# An antibody Fv against a Bacteroidota START-like domain

The target was a START-like domain-containing protein from Bacteroidota.

Target sequence: MDRKKFKVEFLFRASPKIVYSFLSTPDNLTRWFCDDCNLVDGQFSFDWEGNEEIAFLLESQEDSYLRLQWEDFPDEYLEYKMSRSEVTAETILEITAFCDEDEVEEEKDFWATQMESLRRAMGG

Starting Fv, numbered sequentially along each chain: VH: QVQLVQSGAEVKKPGASVKVSCKAFGYTFTIYYIHWVRQAPGQGLEWVGWINANNGNTNYAQKFQGRVTMTRDTSISTAYMELSRLRSDDTAVYYCARVSGHLRPLGIWGQGTMVTVSS VL: DIQMTQSPSSVSASVGDRVTIACRASESVSNSLNWYQQRPGKAPQLLIYAVSKLASGVPSRFSGSGSGTDFTLTINSLQPEDFATYYCQQHKGGLMTFGGGTKLEIK

Modelled complex:
Amino acid sequence: MDRKKFKVEFLFRASPKIVYSFLSTPDNLTRWFCDDCNLVDGQFSFDWEGNEEIAFLLESQEDSYLRLQWEDFPDEYLEYKMSRSEVTAETILEITAFCDEDEVEEEKDFWATQMESLRRAMGG
Amino acid sequence: QVQLVQSGAEVKKPGASVKVSCKAFGYTFTIYYIHWVRQAPGQGLEWVGWINANNGNTNYAQKFQGRVTMTRDTSISTAYMELSRLRSDDTAVYYCARVSGHLRPLGIWGQGTMVTVSS
Amino acid sequence: DIQMTQSPSSVSASVGDRVTIACRASESVSNSLNWYQQRPGKAPQLLIYAVSKLASGVPSRFSGSGSGTDFTLTINSLQPEDFATYYCQQHKGGLMTFGGGTKLEIK
């Protein structure tokens, strides 16, 4: 199955600084993304039910940009890009990720659910 | 700790309906999908479907389309599976399970609910 | 639906033996393939996910391999607690199908 890159966007009332902190710090990641989290030397360790999943922090720019690479998908990446809408002053979070070509719509629904959890964790 | 606790055993007659509950503990219920899997006596595992605990969207195995309904009540962190027009081959243990993580295994399972359908 | 064919349906083995269990998908499931262990009277437990990743607490004598349509669970140096039924499971496209199971019995 061919792996396809896709993008989705979400709007948040929280500032890019707050959104970035919830995507990049272990303490905030455990409030919405995983059961436990550590970051050591550019390596995230995410834990669900005692099962560890490793992602490498490839690149970041504070309050703006974060690119991760799952250990299991060395040719792909997960990218978060934050900007501010000049019209509404909301934070635009663009997510770039990869999945099998026939799973794109299901994967977008998954991200929508994850982003509702993030929004809730940030207070609204 | 993270766990799923299911309702007790049920005995039903053919043609009736059954509704099994699955209450989540130790995590934010709406973050993860709940799957339902059944196992007839002496048989293998059979996937019934999933529910997105956040928005209530569902996806059912083709075999159960039209007979199964999955719902949830977020105020009590509980998922439900209702199976209608029961027949004797619906006799099984019904499990709920949480899918989570980037790689989405069924990592947490409920203890199972025995549903017996007999005349 | 994607069909999952598991073989053998049962196997007799002794403590210390090496056992392999095969699982075949009717079409590619990429790496969306898990293994579960079920002891009599218990709920299934996650054993291996994403083809080869050991779940928490699973001993290193268990291993998984394969890709696409053909997958293998291997148990090295079988222990008494390993006598159980093993299921493969695919989850491509958010749909799940289990293999028929392999019952591992003491010889």

All structures and binding outcomes here were computed, and none was measured.

## The heavy-chain loops and CDR-L3

The predicted verdict on heavy N54D/G101K was strongly detrimental. Heavy Asn54 had rested against target Thr113 and hydrogen-bonded to target Arg120, while heavy Gly101 had grazed target Trp48 and Glu53. The mutant could not be placed reliably on the target, so neither mutation could be singled out.

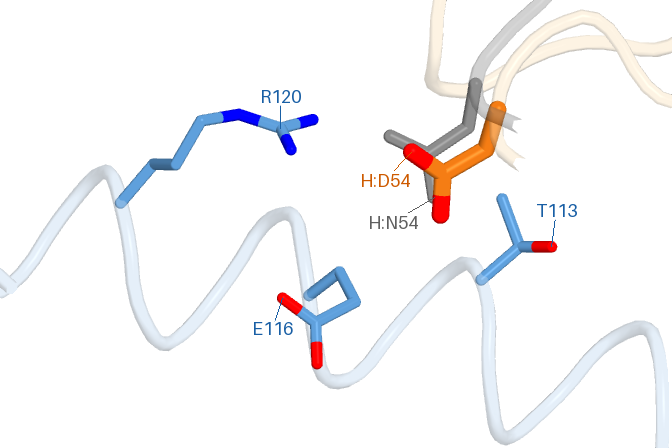
Heavy N54D beside target Thr113, Glu116 and Arg120, with the old side chain gray, the new one orange and target residues blue. Dashes in these pictures mark polar contacts in a single prediction; the text follows the consensus of the predictions, so the two can differ.

For heavy N52R/R98T, computed binding was sharply down. Heavy Asn52 had hydrogen-bonded to target Thr113, and heavy Arg98 had formed salt bridges with target Asp35 and Glu49. No dependable complex emerged, although taking a positive charge away from two carboxylates was a plausible cost.

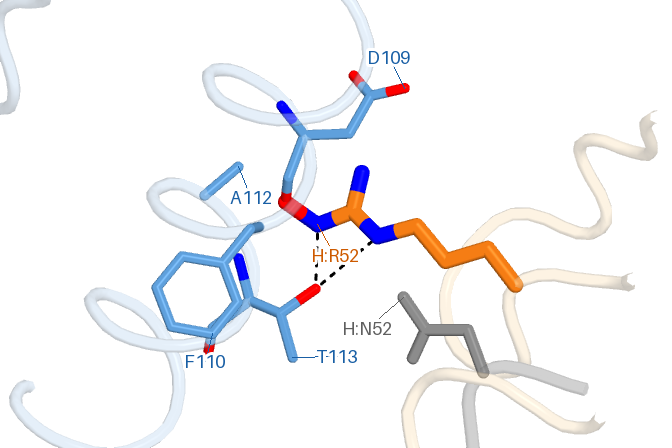
Heavy N52R near target Asp109, Phe110 and Thr113.

The mutant with heavy N55D and light K92A was predicted to grip the target less tightly. Light Lys92 had made salt bridges with target Asp100, Asp102 and Glu103, which alanine could not replace. Heavy position 55 gave up only a faint contact with target Thr113, making the lost lysine the likelier cause.

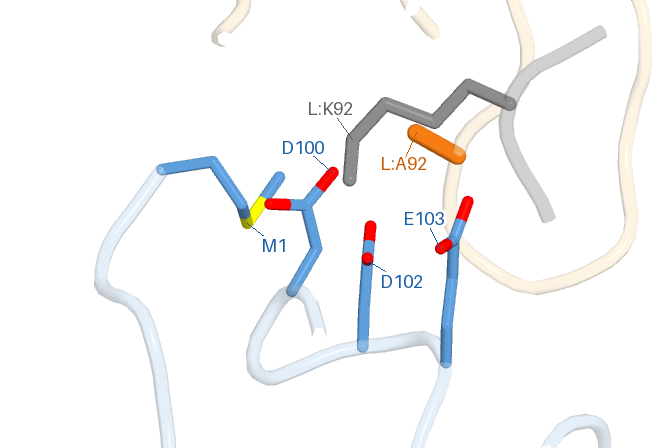
Light K92A among target Met1, Asp100, Asp102 and Glu103.

Heavy G101L/R104Y left the modelled hold far looser, and the starting design remained the incumbent. Heavy Arg104 had paired with target Glu107 and lain against target Phe110. Tyrosine removed that charge while leucine added bulk near target Trp48, but without a trustworthy structure either explanation was conjecture.

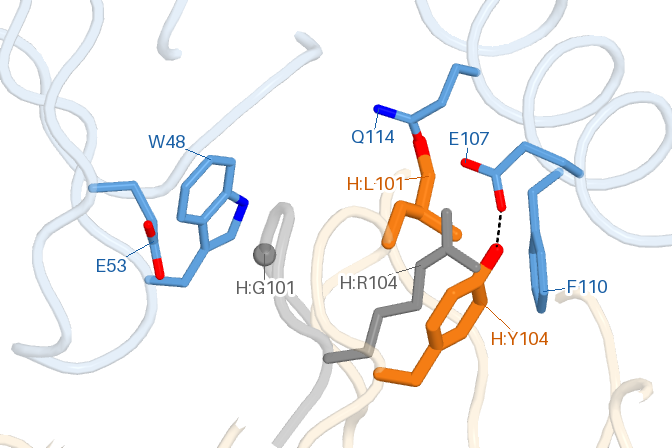
Heavy G101L/R104Y with target Trp48, Glu53, Glu107 and Phe110.

## The aromatic cluster and its acidic surroundings

Compared with the incumbent, the mutant carrying heavy H102M and light S56H showed a predicted gain in affinity, and both mutations were carried forward. Heavy His102 had contacted target Glu53, Trp70 and Phe73. Methionine kept the backbone hydrogen bond to Glu53 and settled among target Phe33, Trp70, Phe110 and Trp111, an aromatic cluster suited to a flexible, nonpolar side chain. Light His56 preserved serine's contacts with target Gly50 and Asn51. The larger visible change was thus methionine's, though its contribution was not isolated.

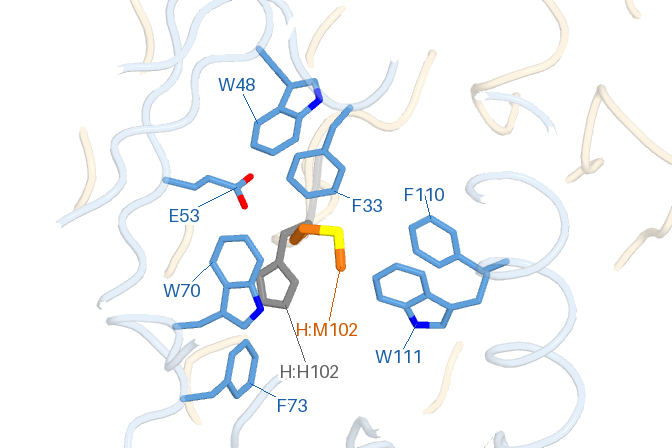
Heavy H102M amid target Phe33, Glu53, Trp70, Phe73, Phe110 and Trp111.

Heavy R98L/R104I was judged severely detrimental to predicted binding. The two arginines had formed salt bridges with target Glu49 and Glu107, respectively. No reliable arrangement was found for the mutant, consistent with hydrocarbon side chains being poor partners for those acids.

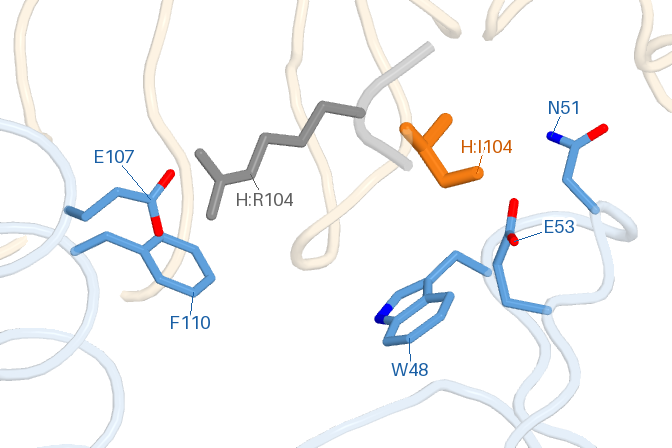
Heavy R104I near target Glu53, Glu107 and Phe110.

The prediction for heavy N52R with light S32M put binding far down. In the incumbent, heavy Asn52 hydrogen-bonded to target Asp109 and Thr113, whereas light Ser32 had no persistent partner. As before with N52R, the complex could not be modelled with confidence. Arginine may have been too long for this site against the target helix, but it was never tested alone.

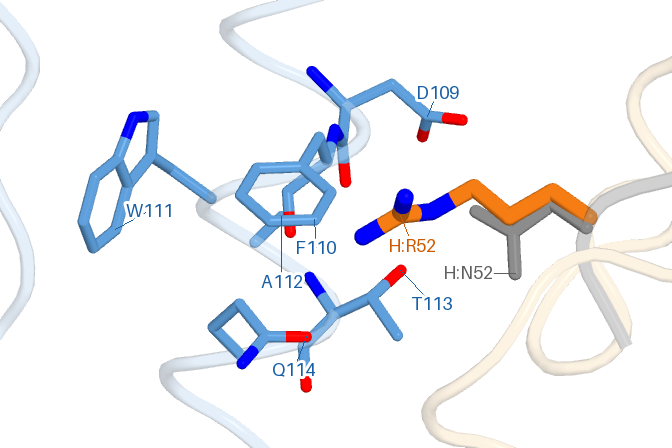
Heavy N52R, laid onto the earlier design's pose, beside target Asp109, Phe110 and Thr113.

The light H56Y/K92R form was expected to grip more tightly and became the incumbent. Light Tyr56 retained the contact with target Gly50 and the backbone hydrogen bond to target Asn51. Light Lys92 had by then been paired only with target Asp100; arginine paired with target Asp102 instead and leaned on target Met1. A positive charge still faced the acidic patch, but the contacts did not reveal which mutation helped.

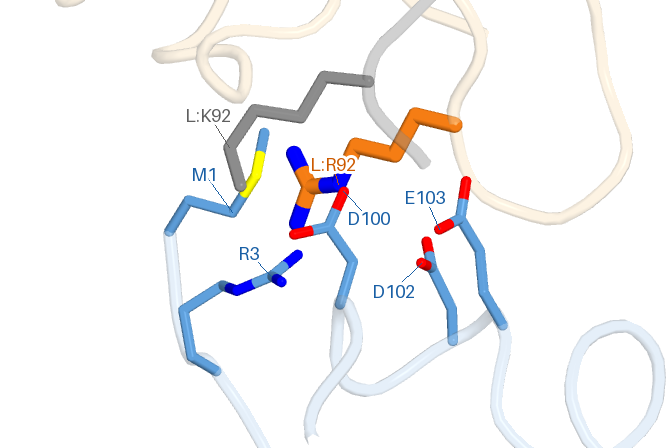
Light K92R beside target Met1, Asp100, Asp102 and Glu103.

Heavy M102N with light S32G left the predicted hold about as it was, and neither was adopted. Heavy Asn102 kept the backbone bond to target Glu53 but, of the aromatic residues, touched only target Trp70. Light position 32 lost a marginal contact with target Phe73. Methionine's broad packing therefore seemed dispensable, unless the glycine compensated for it.

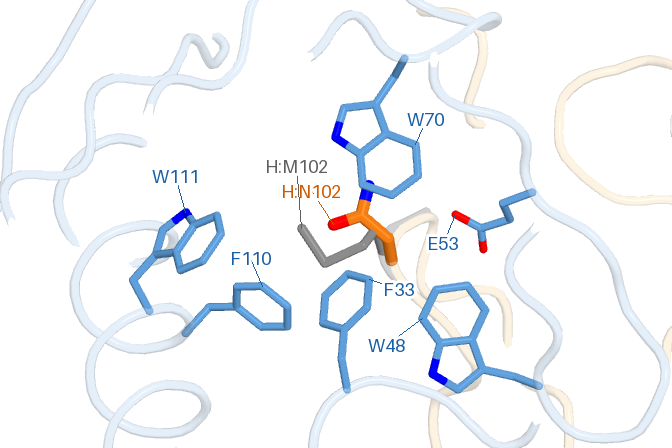
Heavy M102N with target Phe33, Glu53, Trp70, Phe110 and Trp111.

Relative to the incumbent, heavy G101D with light S30R showed a large computed loss of affinity. Heavy Asp101 brought a negative charge close to target Glu53, and heavy Met102 and Leu103 both lost their backbone bonds to that residue. Light Arg30 gained a salt bridge with target Asp100 but also approached target Arg3. Either repulsion could have outweighed the new contacts.

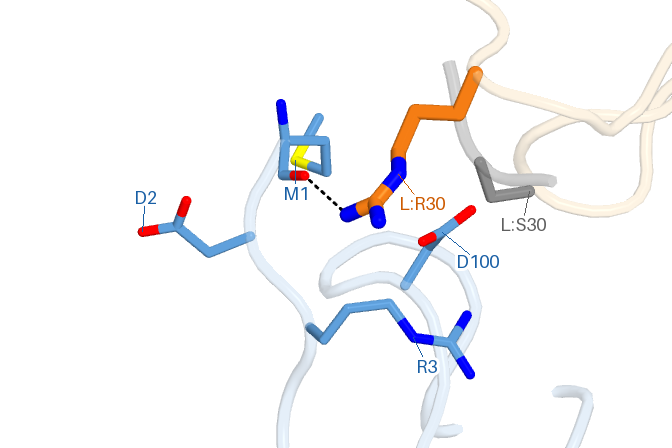
Light S30R near target Met1, Arg3 and Asp100.

The computed verdict on heavy G107S with light H91K was beneficial, making this mutant the incumbent. Light His91 had hydrogen-bonded to target Glu106, whereas lysine formed salt bridges with both Glu103 and Glu106 of the target. Heavy Ser107 merely brushed target Glu49 and Asn51. Better charge pairing was the likelier explanation, although the mutations were not separated.

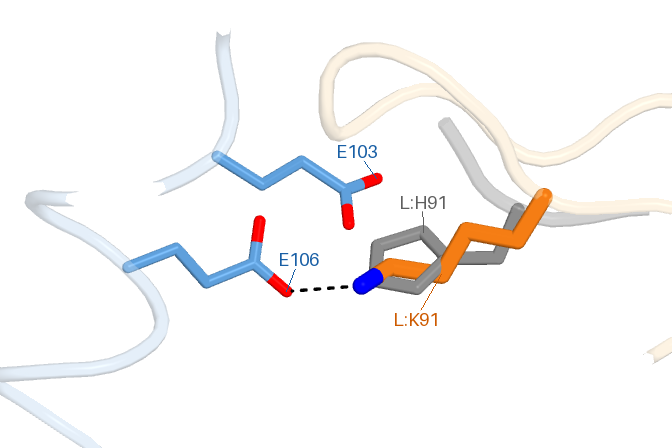
Light H91K with target Glu103 and Glu106.

## Around CDR-L2 and CDR-H3

For heavy N52T with light A50Y, predicted binding was down. Light Tyr50 lay against target Asp72 and Phe73, where alanine had scarcely reached Asp72. Heavy Thr52, however, lost asparagine's hydrogen bonds to target Asp109 and Thr113, and heavy Tyr33 and Asn57 each lost a contact with Asp109. The added packing apparently did not repay the disrupted polar network.

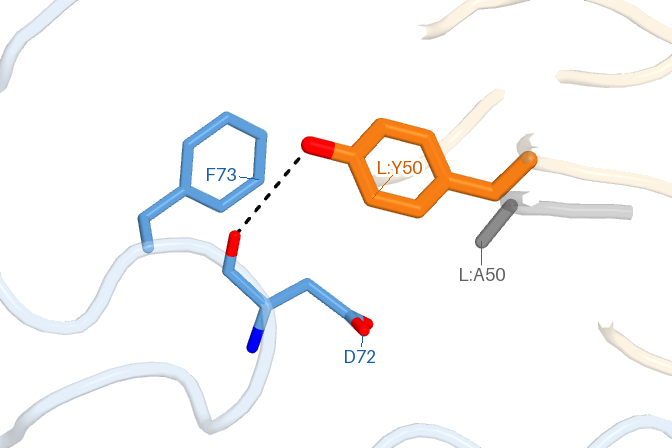
Light A50Y beside target Asp72 and Phe73.

The form bearing heavy R104G and light Y49R was modelled as gripping far less tightly. Glycine surrendered both the salt bridge to target Glu107 and the contact with target Phe110. Light Arg49, a framework residue, reproduced tyrosine's contacts with target Asn51 and the backbone of target Glu52, so suspicion fell mainly on the loss of heavy Arg104.

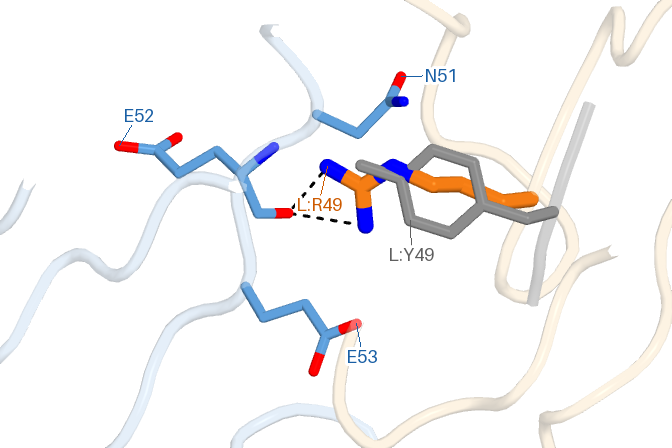
Light Y49R alongside target Asn51, Glu52 and Glu53.

Heavy G101N with light Y49L left the expected hold much looser. Light Leu49 lacked the hydroxyl to bond with the backbone of target Glu52 and only skimmed target Asn51. Heavy Asn101 pressed against target Trp48, while heavy Thr30 and Tyr33 lost hydrogen bonds elsewhere. A side chain at position 101 may have shifted the heavy chain's seating.

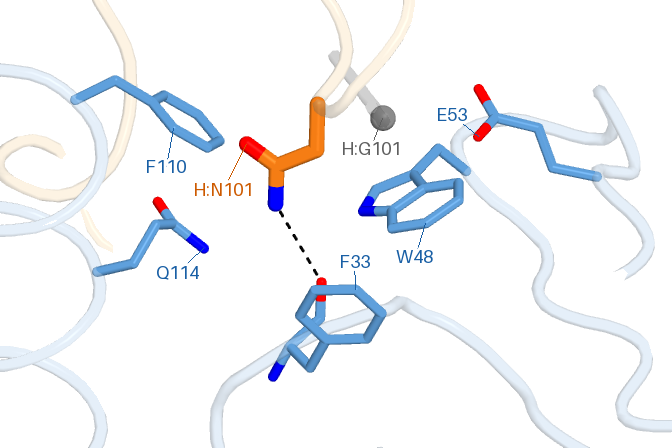
Heavy G101N near target Trp48, Glu53 and Phe110.

Against the incumbent, heavy S100W with light G94Y showed a steep predicted loss of affinity. Heavy Ser100 had touched target Trp48 and hydrogen-bonded to target Glu49. Tryptophan gave up that bond while reaching target Phe33, Phe110 and Gln114. Light Tyr94 traded glycine's backbone bond to target Glu103 for one to target Asp102 and spread over the acidic patch. Heavy Thr30 and Tyr33 again lost hydrogen bonds, suggesting that the bulk displaced established contacts.

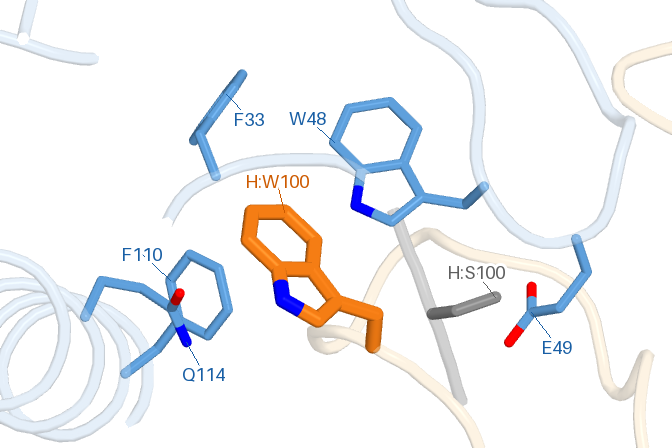
Heavy S100W among target Phe33, Trp48, Glu49, Phe110 and Gln114.

The modelled verdict on heavy S100F with light Y56S was strongly detrimental. Heavy Phe100 lay against target Trp48 and Asn51 without serine's hydrogen bond to target Glu49, although heavy Ser107 acquired one. Light Ser56 made the same contacts as tyrosine. Poor tolerance of a ring at heavy position 100 fitted both mutants there, but the light-chain reversion could also have contributed.

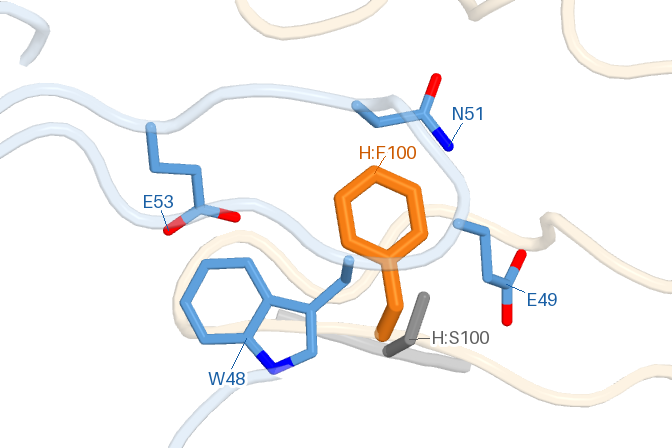
Heavy S100F beside target Trp48, Glu49 and Asn51.

For heavy M102F/R104K, computed binding was down, and the incumbent stood. Heavy Phe102 kept the backbone bond to target Glu53 and the contact with target Trp70 but missed the rest of the cluster. Heavy Lys104 retained arginine's partners, target Glu107 and Phe110. Because asparagine at position 102 had shed similar packing without evident cost, the contacts did not fully explain this result.

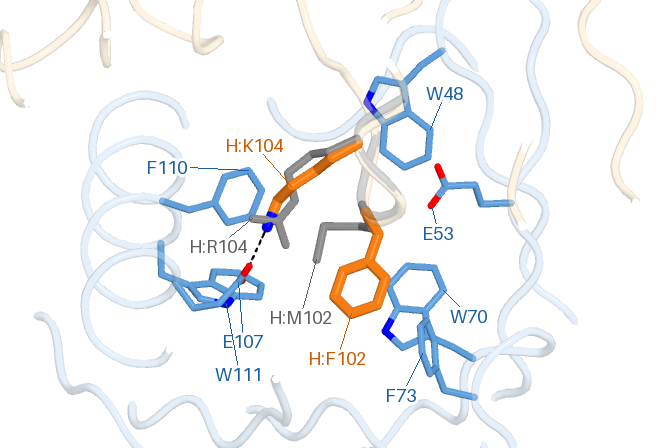
Heavy M102F/R104K with target Glu53, Trp70, Glu107, Phe110 and Trp111.

## The whole interface

The best design carried heavy H102M/G107S and light S56Y/H91K/K92R. It had a confidently modelled interface and was predicted to bind far better than the starting Fv.

Final sequence: VH: QVQLVQSGAEVKKPGASVKVSCKAFGYTFTIYYIHWVRQAPGQGLEWVGWINANNGNTNYAQKFQGRVTMTRDTSISTAYMELSRLRSDDTAVYYCARVSGMLRPLSIWGQGTMVTVSS VL: DIQMTQSPSSVSASVGDRVTIACRASESVSNSLNWYQQRPGKAPQLLIYAVSKLAYGVPSRFSGSGSGTDFTLTINSLQPEDFATYYCQQKRGGLMTFGGGTKLEIK

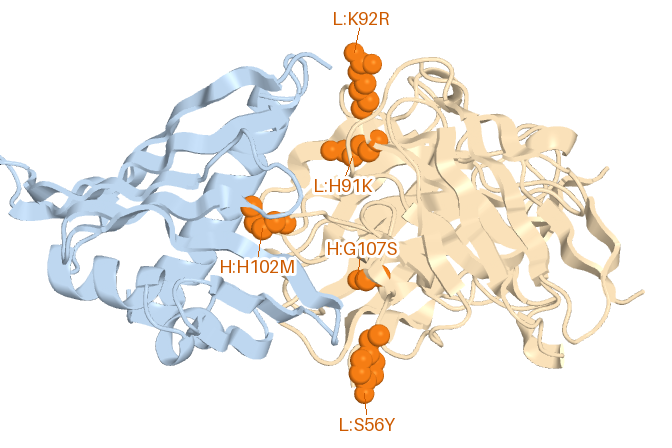
The final complex, with the target pale blue, the binder pale orange and the side chains that differ from the start as orange spheres.

The predictions favored positive side chains facing the target's acids: heavy Arg98 at Glu49, heavy Arg104 at Glu107, and light Lys91 at Glu103 and Glu106. They also favored a long, basic residue at light position 92, although its arginine retained only the contact with target Met1 in the final model. Heavy position 102 kept its backbone bond to target Glu53 with each substitution there; methionine reached the most aromatic residues, but asparagine appeared tolerable.

Elsewhere, the preference was for small residues at heavy Ser100 and Gly101 beside target Trp48, and for hydrogen bonds from heavy Asn52 to target Asp109 and Thr113. Light Tyr49 and Tyr56 covered the stretch around target Asn51.

Since the mutations came in pairs, these assignments remained inferences. The predictions argued against stripping charge from the CDR-H3 arginines, replacing heavy Asn52, enlarging heavy positions 100 or 101, and bringing like charges together, even where a larger side chain offered new contacts.